Minibinder mutants against a Bacillus 3-oxoacyl-ACP synthase

The target is a 3-oxoacyl-ACP synthase from Bacillus, possibly a single domain of it.

Target sequence: MIQEQTKIPRPILTQDAKERIENKLLISYLGEEEVLLTYYKDGYLYKNYITVADINPLNKTITCTDVVFHNQRMFKFGDVVEVE

Starting binder sequence: SMAKIKRDAREIFKVEIQGGNPARPKELLKGNPELYEYVLSTLERKIAAQSSYIIRRRIIRAIKLKEELYKEAN

All structures and binding effects described here are computed, not measured.

The first mutant is I17R+Q50M, made on the starting design, which serves as the baseline until a mutant improves on it. Binder I17, in helix 1, lies against target N23, L26, I27 and L30, while binder Q50, in a loop, hydrogen bonds to target Y29. With I17R+Q50M in place, the binder appears in prediction to underperform the baseline by a wide margin. The model cannot place it reliably. A charge against a mostly hydrophobic patch is a plausible cause, though the lost Y29 bond could also contribute.

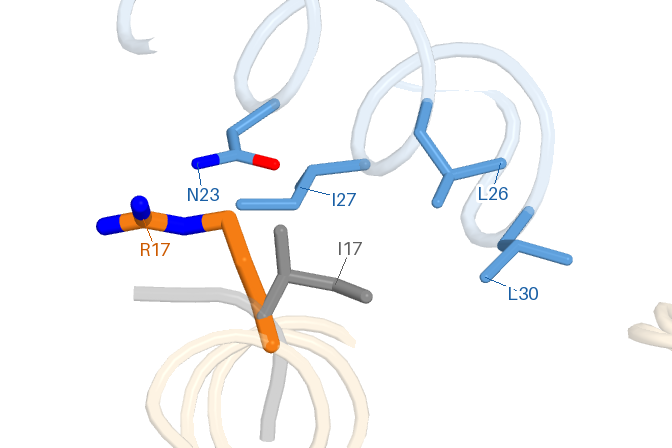
I17R beside target N23, L26, I27 and L30, with the old side chain in gray, the new one in orange and target residues in blue. The close-ups each come from a single predicted structure, whose polar contacts are dashed; the text goes by what most predictions agree on, which may be fewer bonds.

K46Q changes a lysine in binder helix 3 that hydrogen bonds to the backbone of target Y29, rests against Y29 and L30, and forms a salt bridge with E32. The replacement yields a binder that is predicted to grip the target far less firmly than the baseline, and its position is uncertain. Glutamine can still donate a hydrogen bond, but it is shorter and neutral, which suggests that reach or charge matters here.

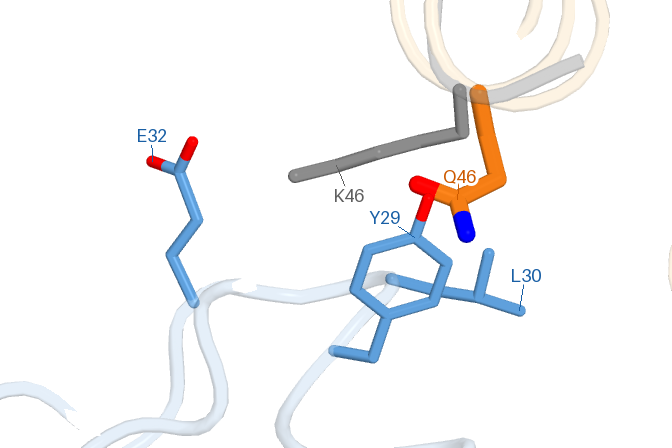
K46Q, laid onto the earlier design's pose, with target Y29, L30 and E32.

K46L puts leucine in place of the same lysine, which touches target Y29, L30 and E32. This variant's affinity is estimated to be much lower than the baseline's, and no dependable binding geometry emerges. Leucine could mimic the nonpolar stem of lysine, but its side chain offers neither a hydrogen bond nor a charge. Hydrophobic contact alone seems insufficient.

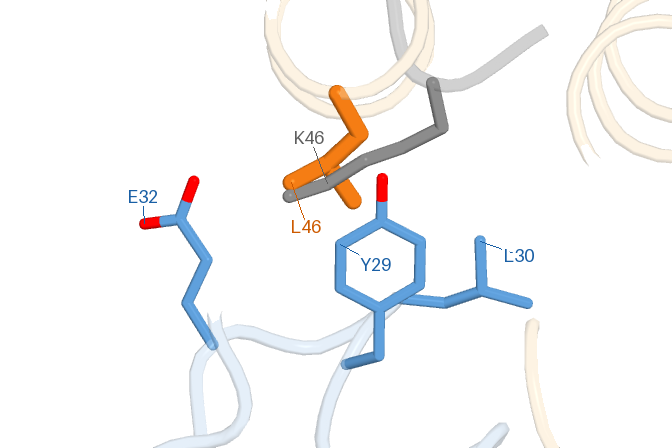
K46L with target Y29, L30 and E32.

In R10K+S52D, the helix 1 arginine being replaced hydrogen bonds to the backbone of target G31 and E32 and contacts G31 and E33. Binder S52, in a loop, only grazes target P57. Predicted binding after these replacements is sharply reduced, with no settled placement. Lysine keeps the charge but lacks the broad guanidinium group that suits neighboring backbone carbonyls. Aspartate also brings a negative charge toward an acidic surface, so either change could be responsible.

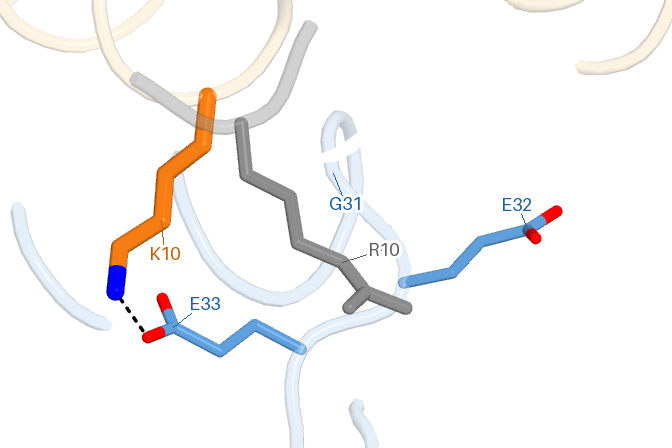
R10K with target G31, E32 and E33.

K14A trims a helix 1 lysine that touches target I27 and forms a salt bridge with target E33. With K14A in place, the binder appears to roughly match the baseline in predicted binding, and the replacement is not kept. Alanine still touches I27. Binder R10 takes over the salt bridge with E33, giving up its contact with G31 and its backbone bonds to G31 and E32. That rearrangement may offset the missing lysine.

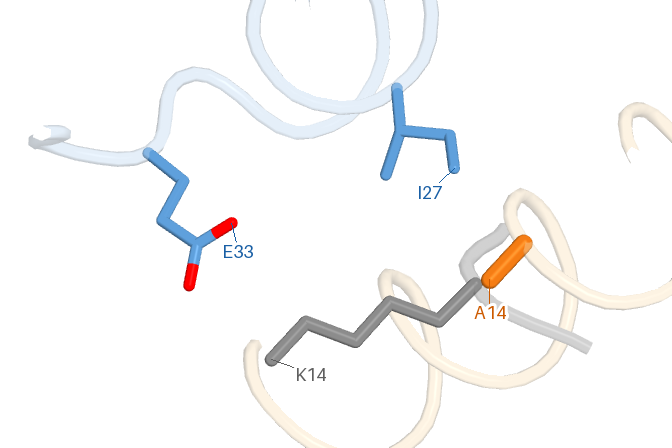
K14A with target I27 and E33.

I17L+Q18Y alters adjacent residues of binder helix 1: I17 contacts target N23, L26, I27 and L30, and Q18 contacts I27. The pair yields a binder expected to hold the target less firmly than the baseline. Its new contacts cannot be read with confidence. Leucine is about as hydrophobic as isoleucine but branches differently, and tyrosine adds bulk, so a poorer fit at either position is possible.

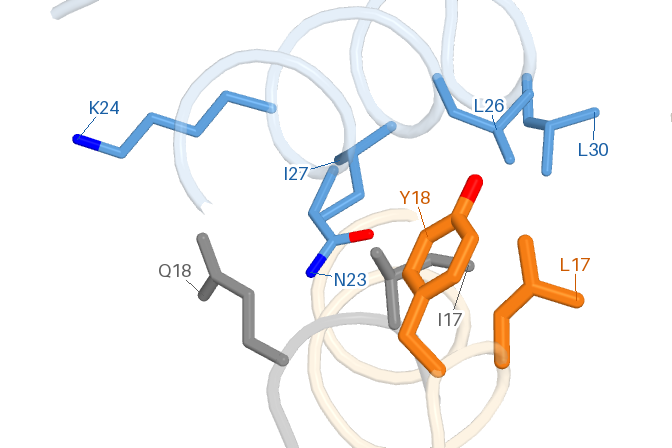
I17L and Q18Y with target N23, K24, L26, I27 and L30.

K46H swaps the binder lysine that bonds to the target's Y29 backbone and E32 side chain for histidine. The variant's affinity is estimated to be lower than the baseline's, and the model leaves its docking unresolved. Histidine is short and mostly uncharged at neutral pH, so it probably cannot serve both partners.

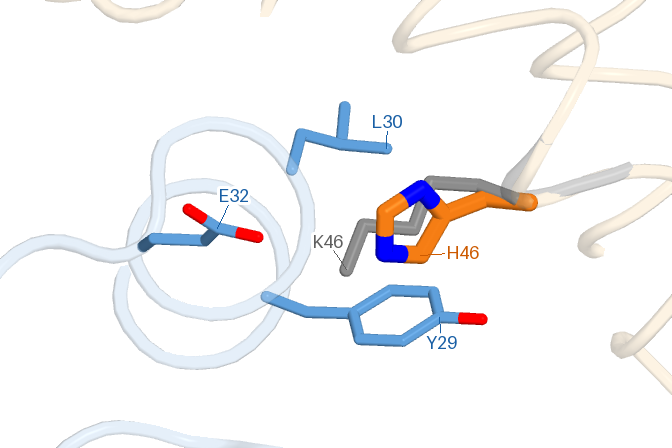
K46H, superposed on the earlier design's pose, with target Y29, L30 and E32.

K46R+R58V replaces that lysine, with its contacts to target Y29, L30 and E32, along with a helix 4 arginine that leans on target L26. Binding after K46R+R58V is reduced, according to a prediction that gives no firm pose. Arginine preserves the charge at 46, but its larger tip may fit poorly, and valine at 58 may fall short of L26. This mutant cannot separate the two effects.

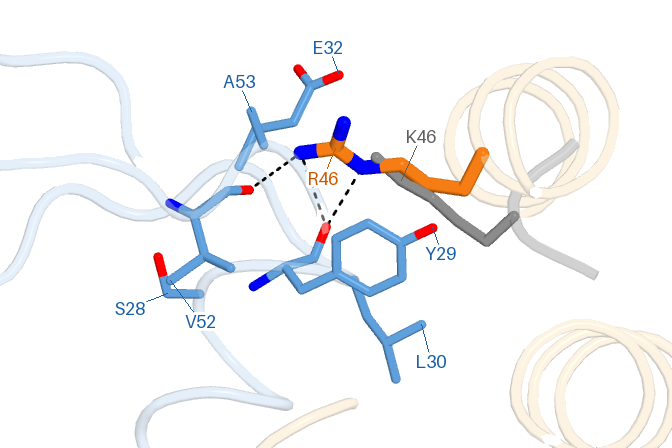
K46R with target S28, Y29, L30, E32, V52 and A53.

R10W+K46P changes two binder residues that bond to the target backbone, R10 at G31 and E32, and K46 at Y29. With both replacements in place, the binder appears to fall far below the baseline in computed binding. No trustworthy complex results. Two positive charges near target E32 and E33 disappear together, and proline is likely to distort helix 3, so the effect of tryptophan itself is unknown.

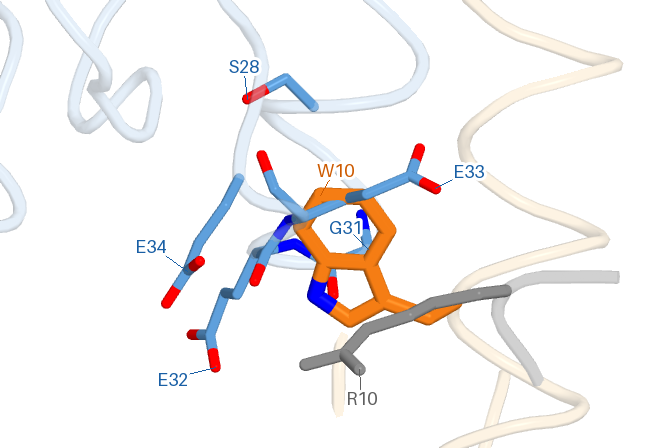
R10W, laid onto the earlier design's pose, with target S28, G31, E32, E33 and E34.

R10K+I59T involves the binder arginine at target G31, E32 and E33 and a helix 4 isoleucine that sits against target L30. It yields a binder predicted to grip much more weakly than the baseline, in an uncertain orientation. Threonine is smaller and more polar than isoleucine, a poor partner for a leucine. Both R10K mutants so far fare badly, which points toward a need for arginine, but each carries a second change.

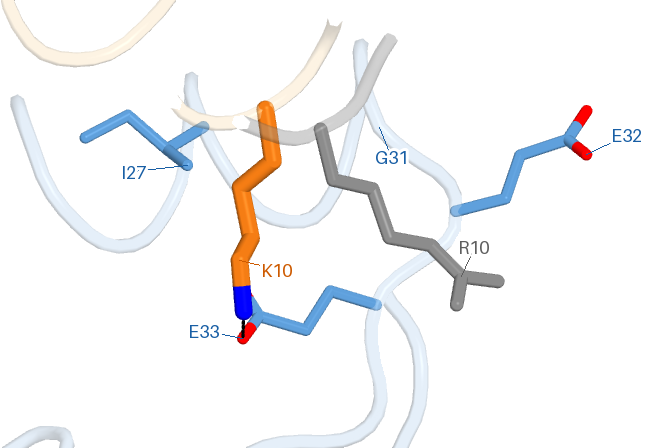
R10K with target I27, G31, E32 and E33.

I17M, on its own, replaces the binder isoleucine that meets target N23, L26, I27 and L30. The variant's affinity is estimated to be lower than the baseline's, and its interface is poorly defined. Methionine is hydrophobic too, but unbranched and flexible. The patch therefore seems to favor the compact shape of isoleucine as well as its nonpolar character.

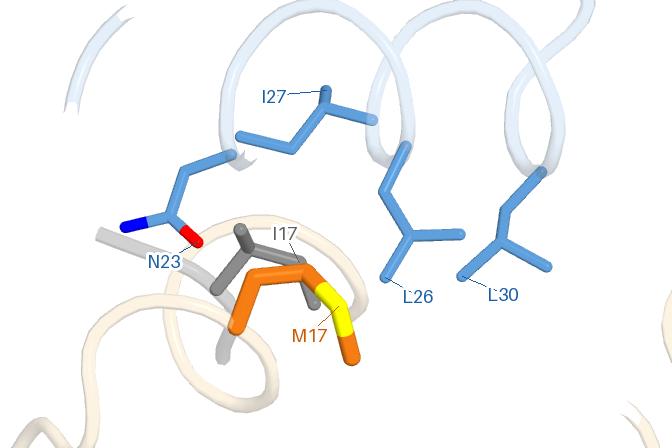
I17M with target N23, L26, I27 and L30.

In L43H+Q50R, the outgoing residues are binder L43, which brushes target L30 from helix 3, and binder Q50, which hydrogen bonds to target Y29. Predicted binding is essentially unchanged, and the baseline stays. H43 has no consistent target contact, while R50 loses the Y29 bond and comes lightly against target D54. That bond looks dispensable in this setting, perhaps because a positive charge near D54 compensates.

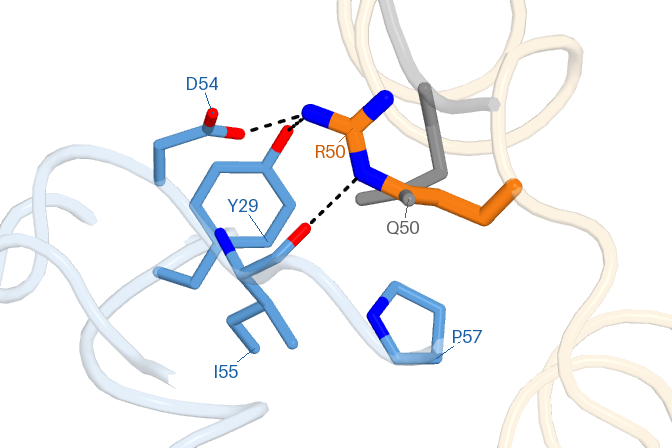
Q50R with target Y29, D54, I55 and P57.

K14R exchanges the binder lysine at target I27 and E33 for the other strongly basic residue. With K14R in place, the modelled binder appears to match the baseline, so the replacement is not carried forward. Arginine retains both the I27 contact and the E33 salt bridge. It seems to do the same job, with nothing gained from its larger tip.

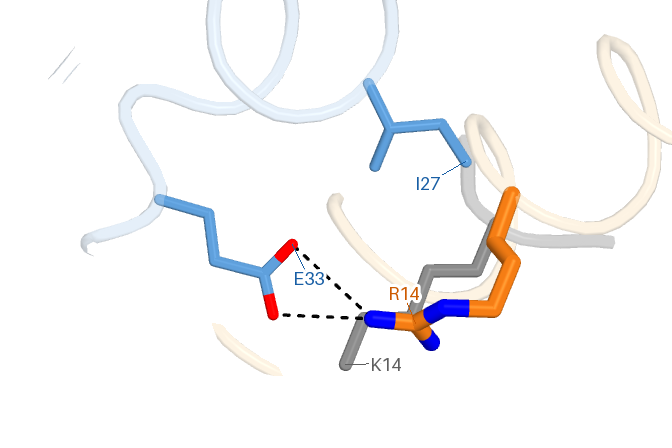
K14R with target I27 and E33.

I17P+R58I replaces binder I17, which touches target N23, L26, I27 and L30, and binder R58, which shares L26. The result is a binder expected to grip less firmly than the baseline, and the model does not settle on how it sits. Proline has no backbone NH and may disrupt helix 1 where it meets the target, although the shorter side chain at 58 could also play a part.

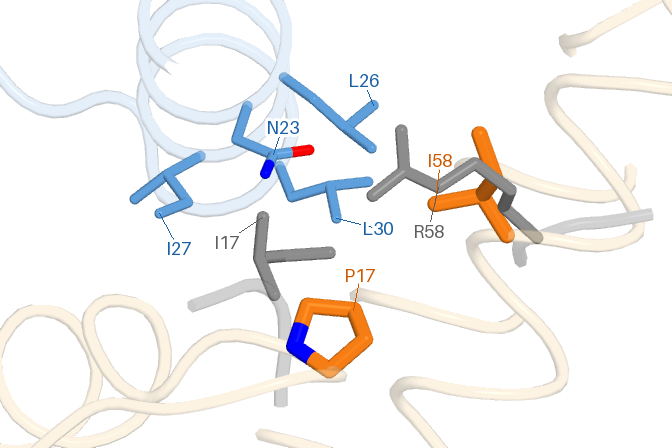
I17P and R58I with target N23, L26, I27 and L30.

K14N puts asparagine where the binder's lysine touches target I27 and pairs with E33. The variant's affinity is estimated to be below the baseline's, with no reliable view of its contacts. Loss of charge is an unlikely explanation by itself, since alanine is tolerated. Asparagine is less favorable in a helix than lysine, arginine or alanine, and its short polar side chain may suit I27 poorly.

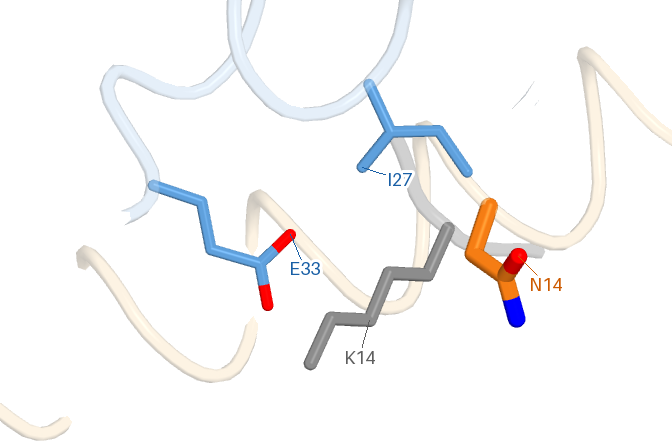
K14N with target I27 and E33.

R10N+T42I replaces the binder arginine bonded to the backbone of target G31 and E32, plus a helix 3 threonine in marginal contact with target L30. Predicted binding after R10N+T42I is reduced, and the arrangement of the complex is in doubt. Asparagine probably cannot span the distance that arginine covers, but the contribution of isoleucine at 42 is not isolated.

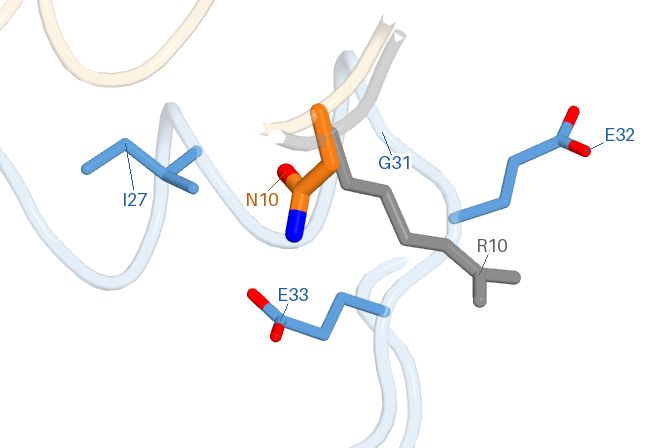
R10N with target I27, G31, E32 and E33.

R7K+Q18S makes two replacements in binder helix 1. R7 has no lasting target contact, and Q18 rests against target I27. With R7K+Q18S in place, the binder appears in prediction to outbind the baseline, and it becomes the new baseline. K7 also stays clear of the target, while S18 only skims N23 and I27. A smaller residue beside I17 might let the helices sit together more easily, but the contacts do not explain the gain, and neither replacement can be credited alone.

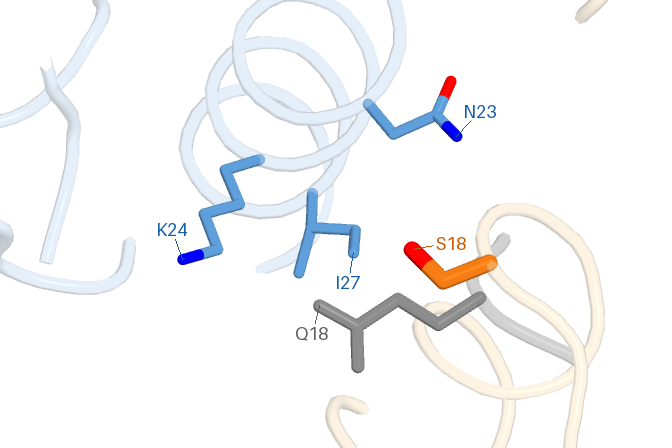
Q18S with target N23, K24 and I27.

E16L, added to R7K+Q18S, replaces a helix 1 glutamate that makes no regular contact with the target. It yields a binder predicted to grip far more firmly than the baseline, and it is carried forward. L16 does not engage the target either. Elsewhere, binder L43 now rests against target L30 and binder R58 hydrogen bonds to target N23, while binder K46 loses some close contact with E32 but keeps the salt bridge. The effect is probably indirect: leucine may steady the binder's helices, and removing a negative charge may help against an acidic target.

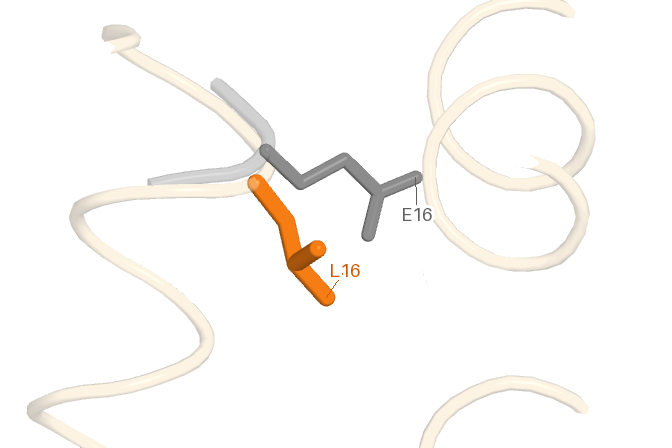
E16L, with no target residue close enough to be drawn.

K46I+I59T is made on the baseline that now includes E16L. Binder K46 bonds to the target's Y29 backbone and E32 side chain, and both K46 and I59 touch target L30. This variant's affinity is estimated to be far lower than the baseline's, and it cannot be positioned with confidence, so it is dropped. The lost polar bonds at 46 could account for this, as other replacements there suggest, and threonine may also cover L30 less well.

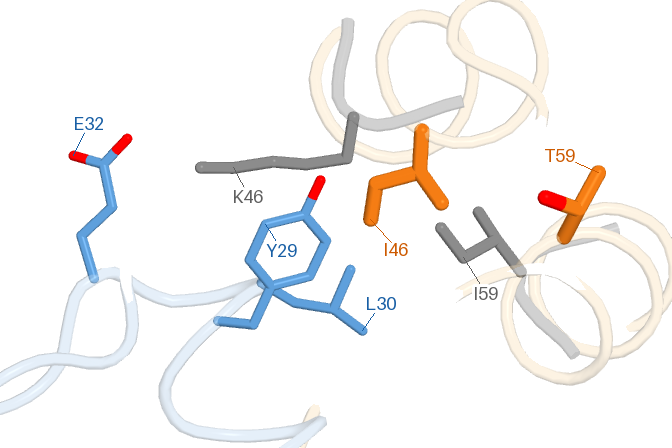
K46I and I59T, superposed on the earlier design's pose, with target Y29, L30 and E32.

The best design overall is R7K+E16L+Q18S. It is predicted to bind far better than the starting design, and its interface is modelled with confidence.

Final binder sequence: SMAKIKKDAREIFKVLISGGNPARPKELLKGNPELYEYVLSTLERKIAAQSSYIIRRRIIRAIKLKEELYKEAN

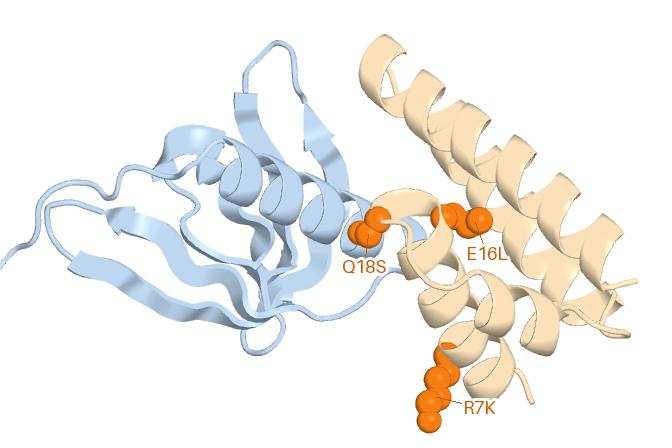
The final complex, with the target in pale blue, the binder in pale orange and side chains that differ from the start as orange spheres.

The predictions favor a binder that covers the target's helical patch of L26, I27 and L30 with well-fitted nonpolar side chains. In the final design, binder I17 touches all three, F13, L43 and I59 gather around L30, and R58 lies along L26 while bonding to N23. Binder S52 and I55 extend the interface to target P57, and binder I55 also meets target I55. Isoleucine is favored at 17, where even methionine costs predicted affinity.

Where the target helix ends, the predictions favor long, positive side chains that reach its backbone and acidic residues. Lysine at binder position 46 has the strongest support, since glutamine, leucine and histidine each fare worse on their own. Binder R45 also pairs with target E32 in the final model. R10 and I59 look worth keeping, though they are only ever changed alongside another residue.

There is more freedom at binder position 14, which accepts lysine, arginine or alanine but disfavors asparagine, and some at 43 and 50. The predictions argue against neutral residues at 46 and, less directly, against proline in the contacting helices or polar residues facing the hydrophobic patch. They favor keeping the main contacts intact and adjusting their surroundings, with serine at 18 alongside lysine at 7, and above all leucine at 16.